How can a small protein grip a surface crowded with charge? The site considered here mixes helices, strands and loops, and carries many arginines, a few acidic residues and some aromatic rings. Charged groups are comfortable in water, so a binder must offer them something in return for covering them.

The target is a bacterial AB hydrolase-1 domain-containing protein, possibly shown as a single domain: MAGELPCPCPCDHRLRLNGIELNVHIEGEGEPVLLLHGFPDDHQVWRRTVPALVGAGFRVIAPDLRGCGLSEAPPSEADYRLPLLVGDLVALLDHLGIGKVRLVGHDWGALIGWALALEHPARVERYAALSVGHPASYVGAPLKQKLMAYYILLLQLRGVIEASLRAADWWLFRTLTRTPGEVDHWIARLSRPGRLTAAINYYRANFALFFRRDWPRTAIPVMGLWSDGDFALCREQMTGTARWLNGPWRYHEIAGAGHWLQLEAPERVNALLCDFLQGTPT

The starting design is a 92-residue minibinder: MPDHYSPRLREYLQTRGFAGPIKTIYEEGNLYMFRGKLRRVAPDSPDDDEYVEVQVALAHKEENGDVQFEIYPASEVPDEEDIERIIRRVAR

Co-folded model of the target and the binder:
Amino acid sequence: MAGELPCPCPCDHRLRLNGIELNVHIEGEGEPVLLLHGFPDDHQVWRRTVPALVGAGFRVIAPDLRGCGLSEAPPSEADYRLPLLVGDLVALLDHLGIGKVRLVGHDWGALIGWALALEHPARVERYAALSVGHPASYVGAPLKQKLMAYYILLLQLRGVIEASLRAADWWLFRTLTRTPGEVDHWIARLSRPGRLTAAINYYRANFALFFRRDWPRTAIPVMGLWSDGDFALCREQMTGTARWLNGPWRYHEIAGAGHWLQLEAPERVNALLCDFLQGTPT
Amino acid sequence: MPDHYSPRLREYLQTRGFAGPIKTIYEEGNLYMFRGKLRRVAPDSPDDDEYVEVQVALAHKEENGDVQFEIYPASEVPDEEDIERIIRRVAR
Repeated sequence: MAGELPCPCPCDHRLRLNGIELNVHIEGEGEPVLLLHGFPDDHQVWRRTVPALVGAGFRVIAPDLRGCGLSEAPPSEADYRLPLLVGDLVALLDHLGIGKVRLVGHDWGALIGWALALEHPARVERYAALSVGHPASYVGAPLKQKLMAYYILLLQLRGVIEASLRAADWWLFRTLTRTPGEVDHWIARLSRPGRLTAAINYYRANFALFFRRDWPRTAIPVMGLWSDGDFALCREQMTGTARWLNGPWRYHEIAGAGHWLQLEAPERVNALLCDFLQGTPT
Repeated sequence: MPDHYSPRLREYLQTRGFAGPIKTIYEEGNLYMFRGKLRRVAPDSPDDDEYVEVQVALAHKEENGDVQFEIYPASEVPDEEDIERIIRRVAR
């Protein structure tokens, strides 16, 4: 389904930032909210959330992260290191004239969002993390989290895993993601030259992050959303977040949804996001 | 842990690292607000436990199974108006 790529939304902007070109979806007016997608998505994972936030009076900013969607995909693995991923977001905020932003991240976008919130506290007003808890809580999570993360080791098999995922009409990828409503969209995006490798390079360039404990603390309000059907992230890595924060912490567990909670339980997720993002500092 | 708290509520509190007695501030139906000590990693010595006084608001939504809670440093919820705002937000 390549047709969805050429439809130019008037809300999509091509911006040259931090040495690369990013596609950024900007919609609505009001206080800015930055939405960060993860693997294997692009900004369109937020398609059920953007209307809710715009209707609540927010200006929504949803980039395709480097390597993803319509953004530039550098070929070198080293170009996917976390400081560059965060640098893209800082450059985006600077370009848009935004001092502090309300931040939402999912999956890899949540890990990048933690890095932005923890290491650039002057730039983040409040942070909602979907699926992935505080990085230090992830490291300290029970053994079951380490076992659930087996796929990260497979992704280190350069070339081999790309070929394996593509083989037999992406049979392995379709099987492991178990998200039939989205999988054809992902495959269409990932079939473009270099895109599967670019998406996997997030895991390769940042493998050490899955063992890093030395993160700064933040006093900003934080909300964590986790669903009990998540096959990749256990409950404890999210709920343990409270022990690593110096400010207010809000947690909501969504029953009956999987890893892509913004798509699988959009009404509940959107209501929680609108409530959290509209909150006053006290 | 108060004996009347449900096994699910006690499980959530135990997984949250509470290390001592809990002082109930508010309780109505499935809505709880309490103060206690949370075991955290010490800022200067990550191998030592640190105990921080916190205030917790918690709701369990029986109709869909969702659980919602908020944890605040005790210094950030000083008066009744703040407590009522927190309770209304959690009960939603």

All structures and verdicts here come from computed predictions, with no affinity ever measured. Each mutant carries one or more swaps in the binder and is compared with the baseline, the best design up to that point.

## Mutant 1: R89I

Problem: Arg89, in the binder's second helix, packs against the target's Arg250 despite their shared charge. Does R89I confer improved predicted recognition of the target?

Solution: No, predicted recognition worsens, and the baseline stays. The mutant cannot be placed on the target with confidence. Arginine's reach may matter more than the repulsion it brings, and a short, branched isoleucine cannot reproduce it.

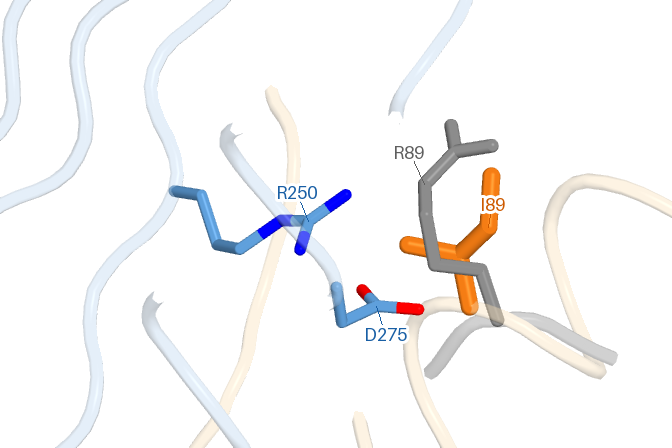
R89I laid onto the baseline's pose near target Arg250 and Asp275, with the old side chain gray, the new one orange and target residues blue. In every panel, a dashed line is a polar contact in that particular model; only those that persist from model to model count as bonds in the text.

## Mutant 2: E70A

Problem: Glu70, in the binder's fourth strand, rests against the target's Arg250 and forms a salt bridge with it. Could E70A weaken the predicted interaction?

Solution: Yes, it likely weakens it greatly, and the swap is dropped. No reliable pose emerges. Alanine gives up both the charge and most of the side chain, which probably leaves Arg250 poorly partnered.

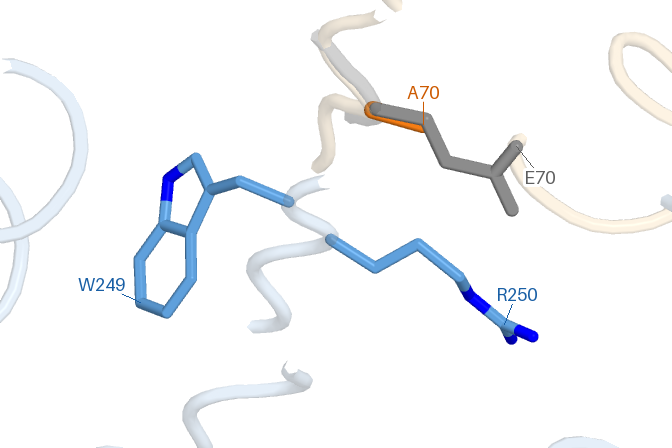
E70A beside target Trp249 and Arg250.

## Mutant 3: P43D

Problem: Pro43 sits in a binder loop and makes no lasting contact with the target. Does P43D reduce how well the binder is expected to hold on?

Solution: No, the predicted hold becomes firmer, and this mutant becomes the baseline. Asp43 grazes the target's Arg217 and Asn246, while binder Arg89 gains packing on target Asp275. A negative charge near an arginine plausibly helps, although such light contact makes that explanation tentative.

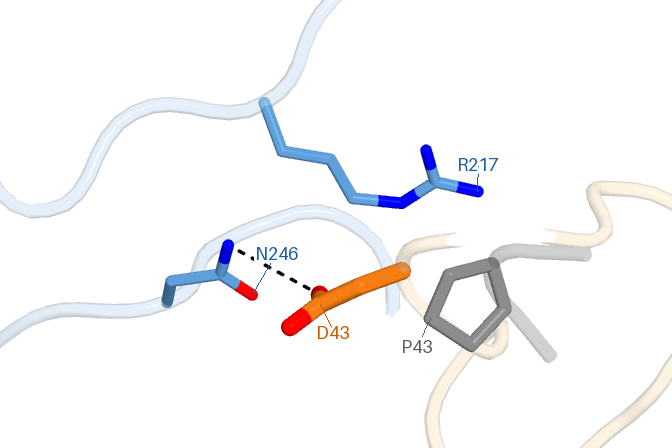
P43D with target Arg217 and Asn246.

## Mutant 4: F69I

Problem: Phe69, in the binder's fourth strand, packs on the target's Tyr251, and their backbones are hydrogen-bonded. Does the F69I mutant outperform the baseline in predicted binding?

Solution: Yes, it outperforms, and the swap is kept. Ile69 preserves both contacts. Binder Asp66 now packs on target Glu253 and Ile254, and binder Tyr72 on target Thr282. Isoleucine favors strand geometry, and its smaller size may let the paired strands settle together.

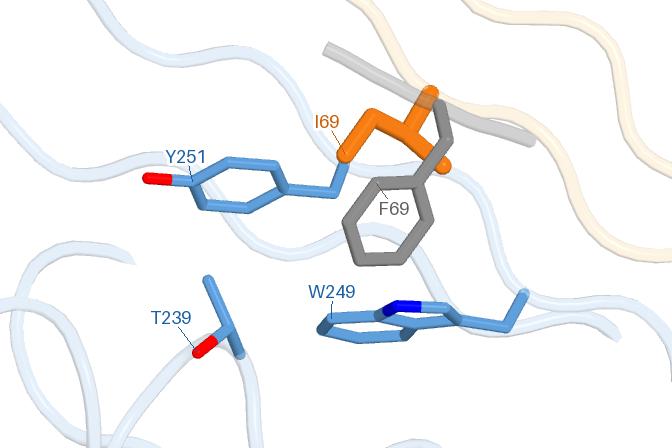
F69I among target Thr239, Trp249 and Tyr251.

## Mutant 5: R89E

Problem: Arg89, in the binder's second helix, still lies against the like-charged Arg250 of the target. Is the charge-reversed R89E mutant predicted to be a stronger binder than the baseline?

Solution: No, it is predicted to be far weaker and is discarded. Glu89 loses the packing on Arg250 and ends up near the target's negative Asp275. Binder Arg40 and Arg85 approach target Arg217 and Arg250, respectively, and binder Tyr72 leaves target Thr282. With both charges nearby, position 89 seems best served by a long side chain that is compatible with Asp275.

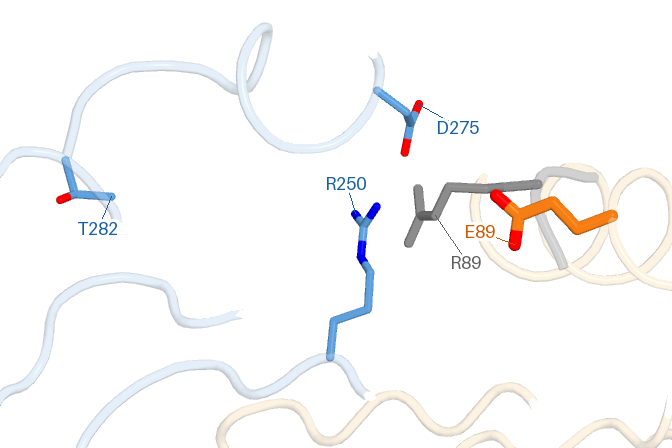
R89E near target Arg250, Asp275 and Thr282.

## Mutant 6: T15S

Problem: Thr15, in the binder's first helix, has no consistent contact with the target. Does T15S improve predicted recognition?

Solution: No; predicted recognition is essentially unaffected, so the baseline stands. Ser15 is equally uninvolved, and removing one methyl group here apparently matters little. The contact between binder Tyr72 and target Thr282 lapses without evident cost.

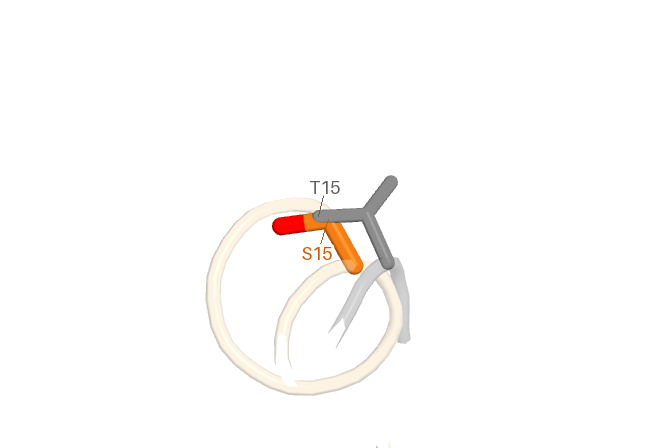
T15S, with no target residue close enough to be drawn.

## Mutant 7: R39S, D43N and E76R

Problem: The binder's Arg39, in its second strand, lies near the target's like-charged Arg243. In the binder's loops, Asp43 now hydrogen-bonds to target Asn246, and Glu76 brushes target Pro248. Could R39S, D43N and E76R together weaken the predicted interaction?

Solution: Yes, they likely weaken it considerably, and none is kept. Ser39 only skims Arg243, Asn43 trades its hydrogen bond for a faint contact with target Trp244, and Arg76 finds no steady partner. Binder Val41 and Ala42 lose backbone bonds to target Arg243 and Arg217, respectively. New salt bridges from the first helix evidently cannot compensate. The segment around position 41 seems to have loosened, but no single swap can be blamed.

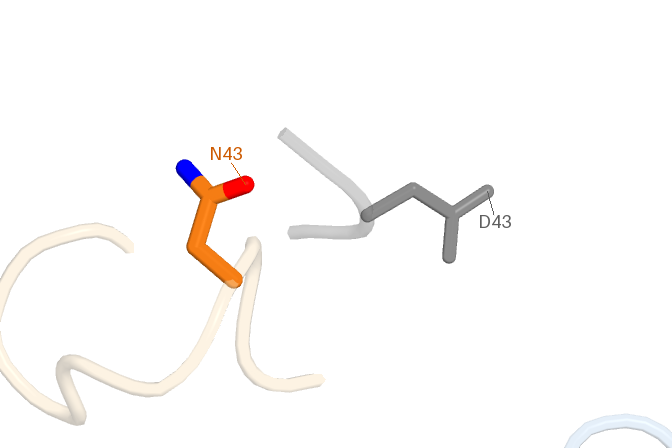
D43N, with the old binder laid onto the new pose and no target residue close enough to be drawn.

## Mutant 8: L38P and D49N

Problem: Leu38, in the binder's second strand, lightly touches target Ala242. Asp49, in its third strand, forms a salt bridge with target Arg243. Do L38P and D49N reduce the binder's expected hold?

Solution: Yes, the predicted hold is much reduced, and the baseline stays. The binder no longer finds a dependable placement. Proline can disrupt a strand, and asparagine cannot form a salt bridge, so either swap or both could be responsible.

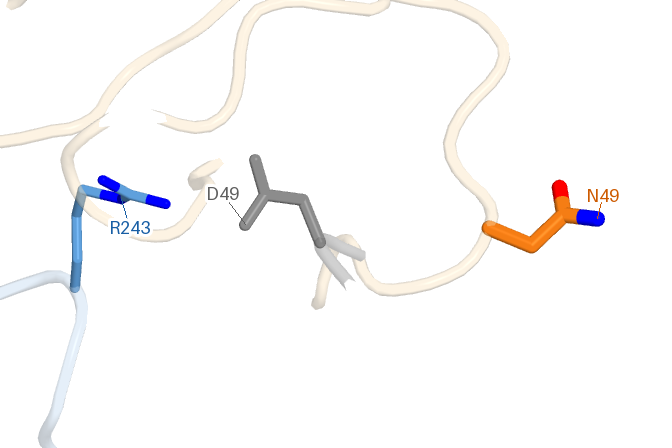
D49N laid onto the baseline's pose beside target Arg243.

## Mutant 9: R16M

Problem: Arg16, in the binder's first helix, packs on target Thr239 and sits close to the positive Arg235 of the target. Does the R16M mutant outperform the baseline in modelled binding?

Solution: Yes, it outperforms and takes over as the baseline. Met16 packs on the target's Thr239, Ala242 and Tyr251. Binder Thr15 reaches target Glu236, while binder Tyr72 lets go of target Thr282. A flexible, uncharged side chain probably suits this largely nonpolar patch while removing the repulsion from Arg235.

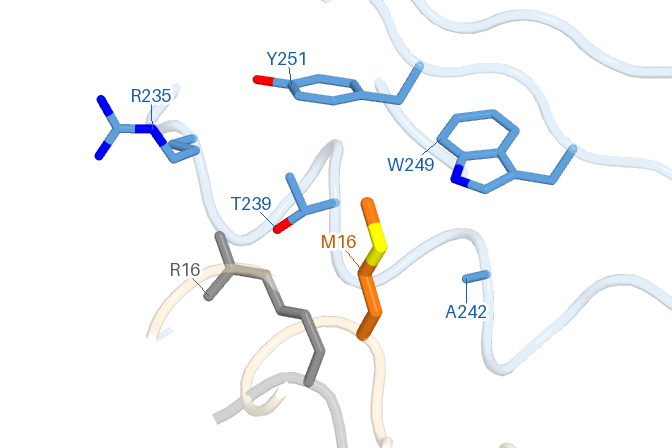
R16M among target Arg235, Thr239, Ala242, Trp249 and Tyr251.

## Mutant 10: D49L, I69P and R89Q

Problem: The binder's Asp49 forms a salt bridge with target Arg243, its Ile69 packs and pairs backbones with target Tyr251, and its Arg89 lies near target Arg250. Is the mutant with D49L, I69P and R89Q predicted to bind more strongly?

Solution: No, it is predicted to bind far more weakly and is set aside. Its pose is too uncertain to read contacts from. Leucine removes the charge facing Arg243, proline lacks the backbone NH used in strand pairing, and glutamine lacks arginine's reach and charge. Their separate costs are unknown.

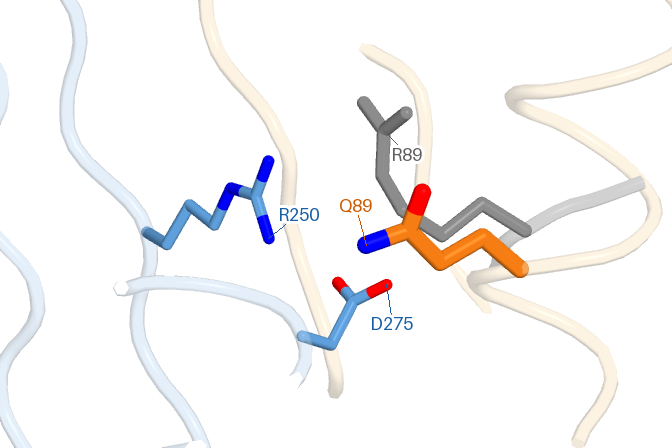
R89Q laid onto the baseline's pose near target Arg250 and Asp275.

## Mutant 11: R39K and D66L

Problem: The binder's Arg39 remains near target Arg243. Asp66, in its fourth strand, hydrogen-bonds to target His252 and the backbone of Ala255, forms a salt bridge with target Arg268, and packs on target Glu253 and Ile254. Do R39K and D66L improve predicted recognition?

Solution: No; predicted recognition is about the same, and neither swap is carried forward. Lys39 retains the like-charge pairing, and Leu66 packs only on Glu253. However, binder Gln68 now hydrogen-bonds to His252 and Arg268, and binder Glu70 forms a salt bridge with target Arg250. These may offset the lost Asp66 contacts and a lost salt bridge between binder Arg8 and Glu253.

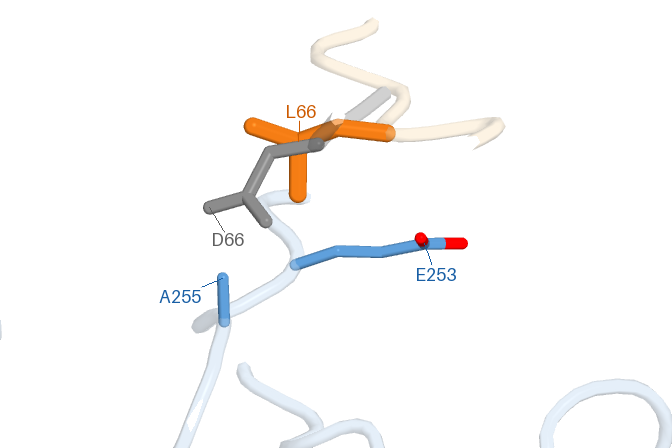
D66L near target Glu253 and Ala255, with the old binder laid onto the new pose.

## Mutant 12: L9A and R88E

Problem: Leu9 and Arg88 lie in the binder's first and second helices, and neither steadily touches the target. Could L9A and R88E weaken the predicted interaction?

Solution: Unlikely; they should strengthen it, and both join the baseline. Neither new residue engages the target, and the only gain is a hydrogen bond from binder Gln68 to target His252. The contacts do not really explain the result, though a less positive binder may suit this arginine-rich site.

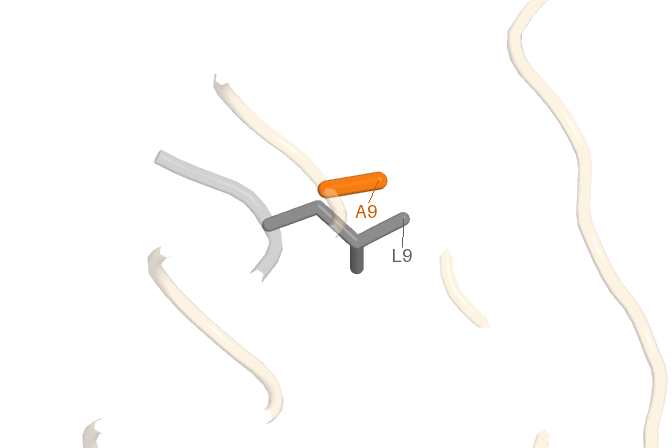
L9A, with no target residue near enough to be drawn.

## Mutant 13: V41K and N64L

Problem: Val41, in the binder's second strand, packs on target Trp244 and bonds through its backbone to target Arg217 and Arg243. Asn64, in a binder loop, grazes target Ala255 and Arg268. Do V41K and N64L reduce the binder's expected hold?

Solution: Yes, the predicted hold is reduced, so both are dropped. Lys41 keeps its contacts with Arg217 and Trp244 but loses the backbone bond to Arg243 and puts a positive charge beside it. Binder Asp49 also loses its salt bridge to that arginine. Leu64 packs on Arg268, and salt bridges form elsewhere. The disturbance around Arg243 is the likelier cause, although the swaps are not tested separately.

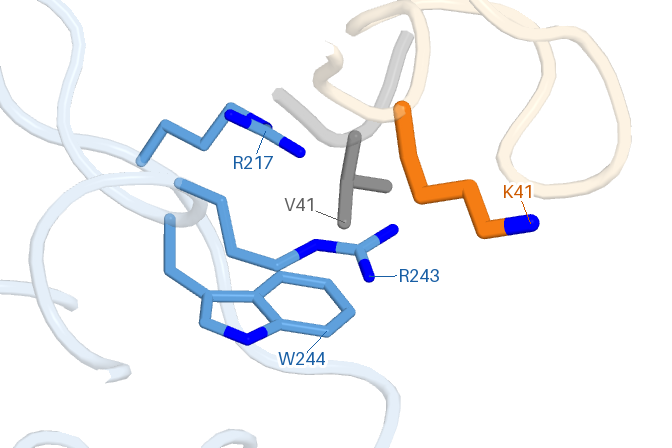
V41K with target Arg217, Arg243 and Trp244.

## Mutant 14: Q55Y and E76Y

Problem: Gln55, in the binder's third strand, has no stable target contact, while its loop residue Glu76 just reaches target Pro248 and Thr282. Does the mutant with Q55Y and E76Y outperform the baseline in predicted binding?

Solution: Yes, it outperforms, and both swaps are kept. Tyr55 stays out of contact, Tyr76 packs on target Gly247 and Pro248, and binder Gln68 loses its bond to target His252. A flat ring suits a glycine-proline surface, so Tyr76 may be the contributor, but an indirect effect of Tyr55 cannot be excluded.

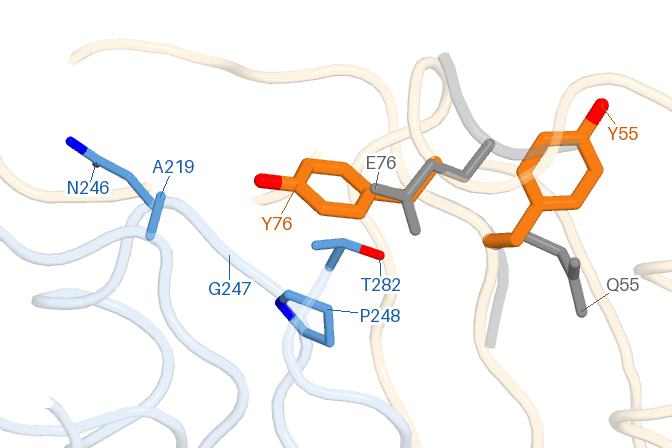
E76Y and Q55Y, with target Ala219, Asn246, Gly247, Pro248 and Thr282.

## Mutant 15: Y12L, H60E and S75E

Problem: Tyr12, in the binder's first helix, packs on target Arg235 and hydrogen-bonds to it and to target Glu253. The binder's His60, in the third strand, and Ser75, in a loop, make no regular target contact. Is the mutant with Y12L, H60E and S75E predicted to be a stronger binder?

Solution: Yes, it is predicted to be stronger and becomes the baseline. Leu12 gives up both hydrogen bonds but still packs on Arg235, and neither glutamate touches the target. Binder Thr15 gains a hydrogen bond to target Thr239, on which binder Met16 also packs, although binder Glu11 nears the like-charged target Glu236. The helix may sit better, or the added negative charge may help; the effects cannot be separated.

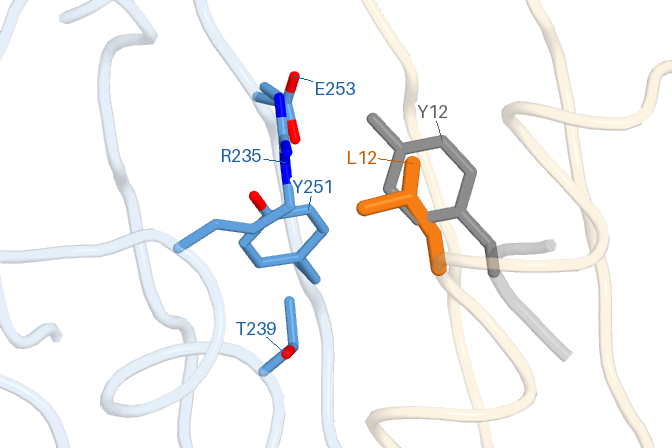
Y12L among target Arg235, Thr239, Tyr251 and Glu253.

## What this target wants

Mutant 15 is the best design overall, with a confidently modelled interface and predicted binding far better than that of the start. It carries L9A, Y12L, R16M, P43D, Q55Y, H60E, F69I, S75E, E76Y and R88E.

Its sequence is: MPDHYSPRARELLQTMGFAGPIKTIYEEGNLYMFRGKLRRVADDSPDDDEYVEVYVALAEKEENGDVQIEIYPAEYVPDEEDIERIIERVAR

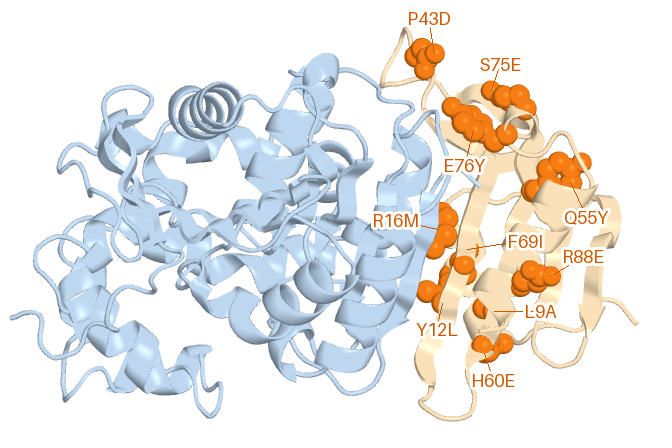
The final complex, with the target pale blue, the binder pale orange and the side chains that differ from the start as orange spheres.

The predictions favor a binder built around strand pairing, with binder Val67, Ile69 and Ile71 bonding to the backbones of target Glu253, Tyr251 and Trp249. A second anchor, binder residues 39 to 42, holds target Arg217 and Arg243 through backbone bonds, with Val41 resting on target Trp244.

They also favor acidic side chains facing the target's arginines: binder Asp43 at Arg217, Asp49 at Arg243 and Glu70 at Arg250, although the last only packs in the final model. The acid at binder position 66 appears replaceable. Uncharged packing suits binder positions 16 and 69, with methionine on target Thr239, Ala242 and Tyr251, and isoleucine on Tyr251. Binder Leu12 on target Arg235 and Tyr76 on target Gly247 and Pro248 fit this picture, but arrive only alongside other swaps.

The predictions argue against trimming binder Glu70 to alanine and, less directly, against proline in the contacting strands, neutralizing Asp49 or placing a positive charge at position 41. Yet like charges are not always worth removing: binder Arg89 lies beside target Arg250 while also reaching Asp275 and Thr282, and every mutant that replaces it is predicted to bind less well.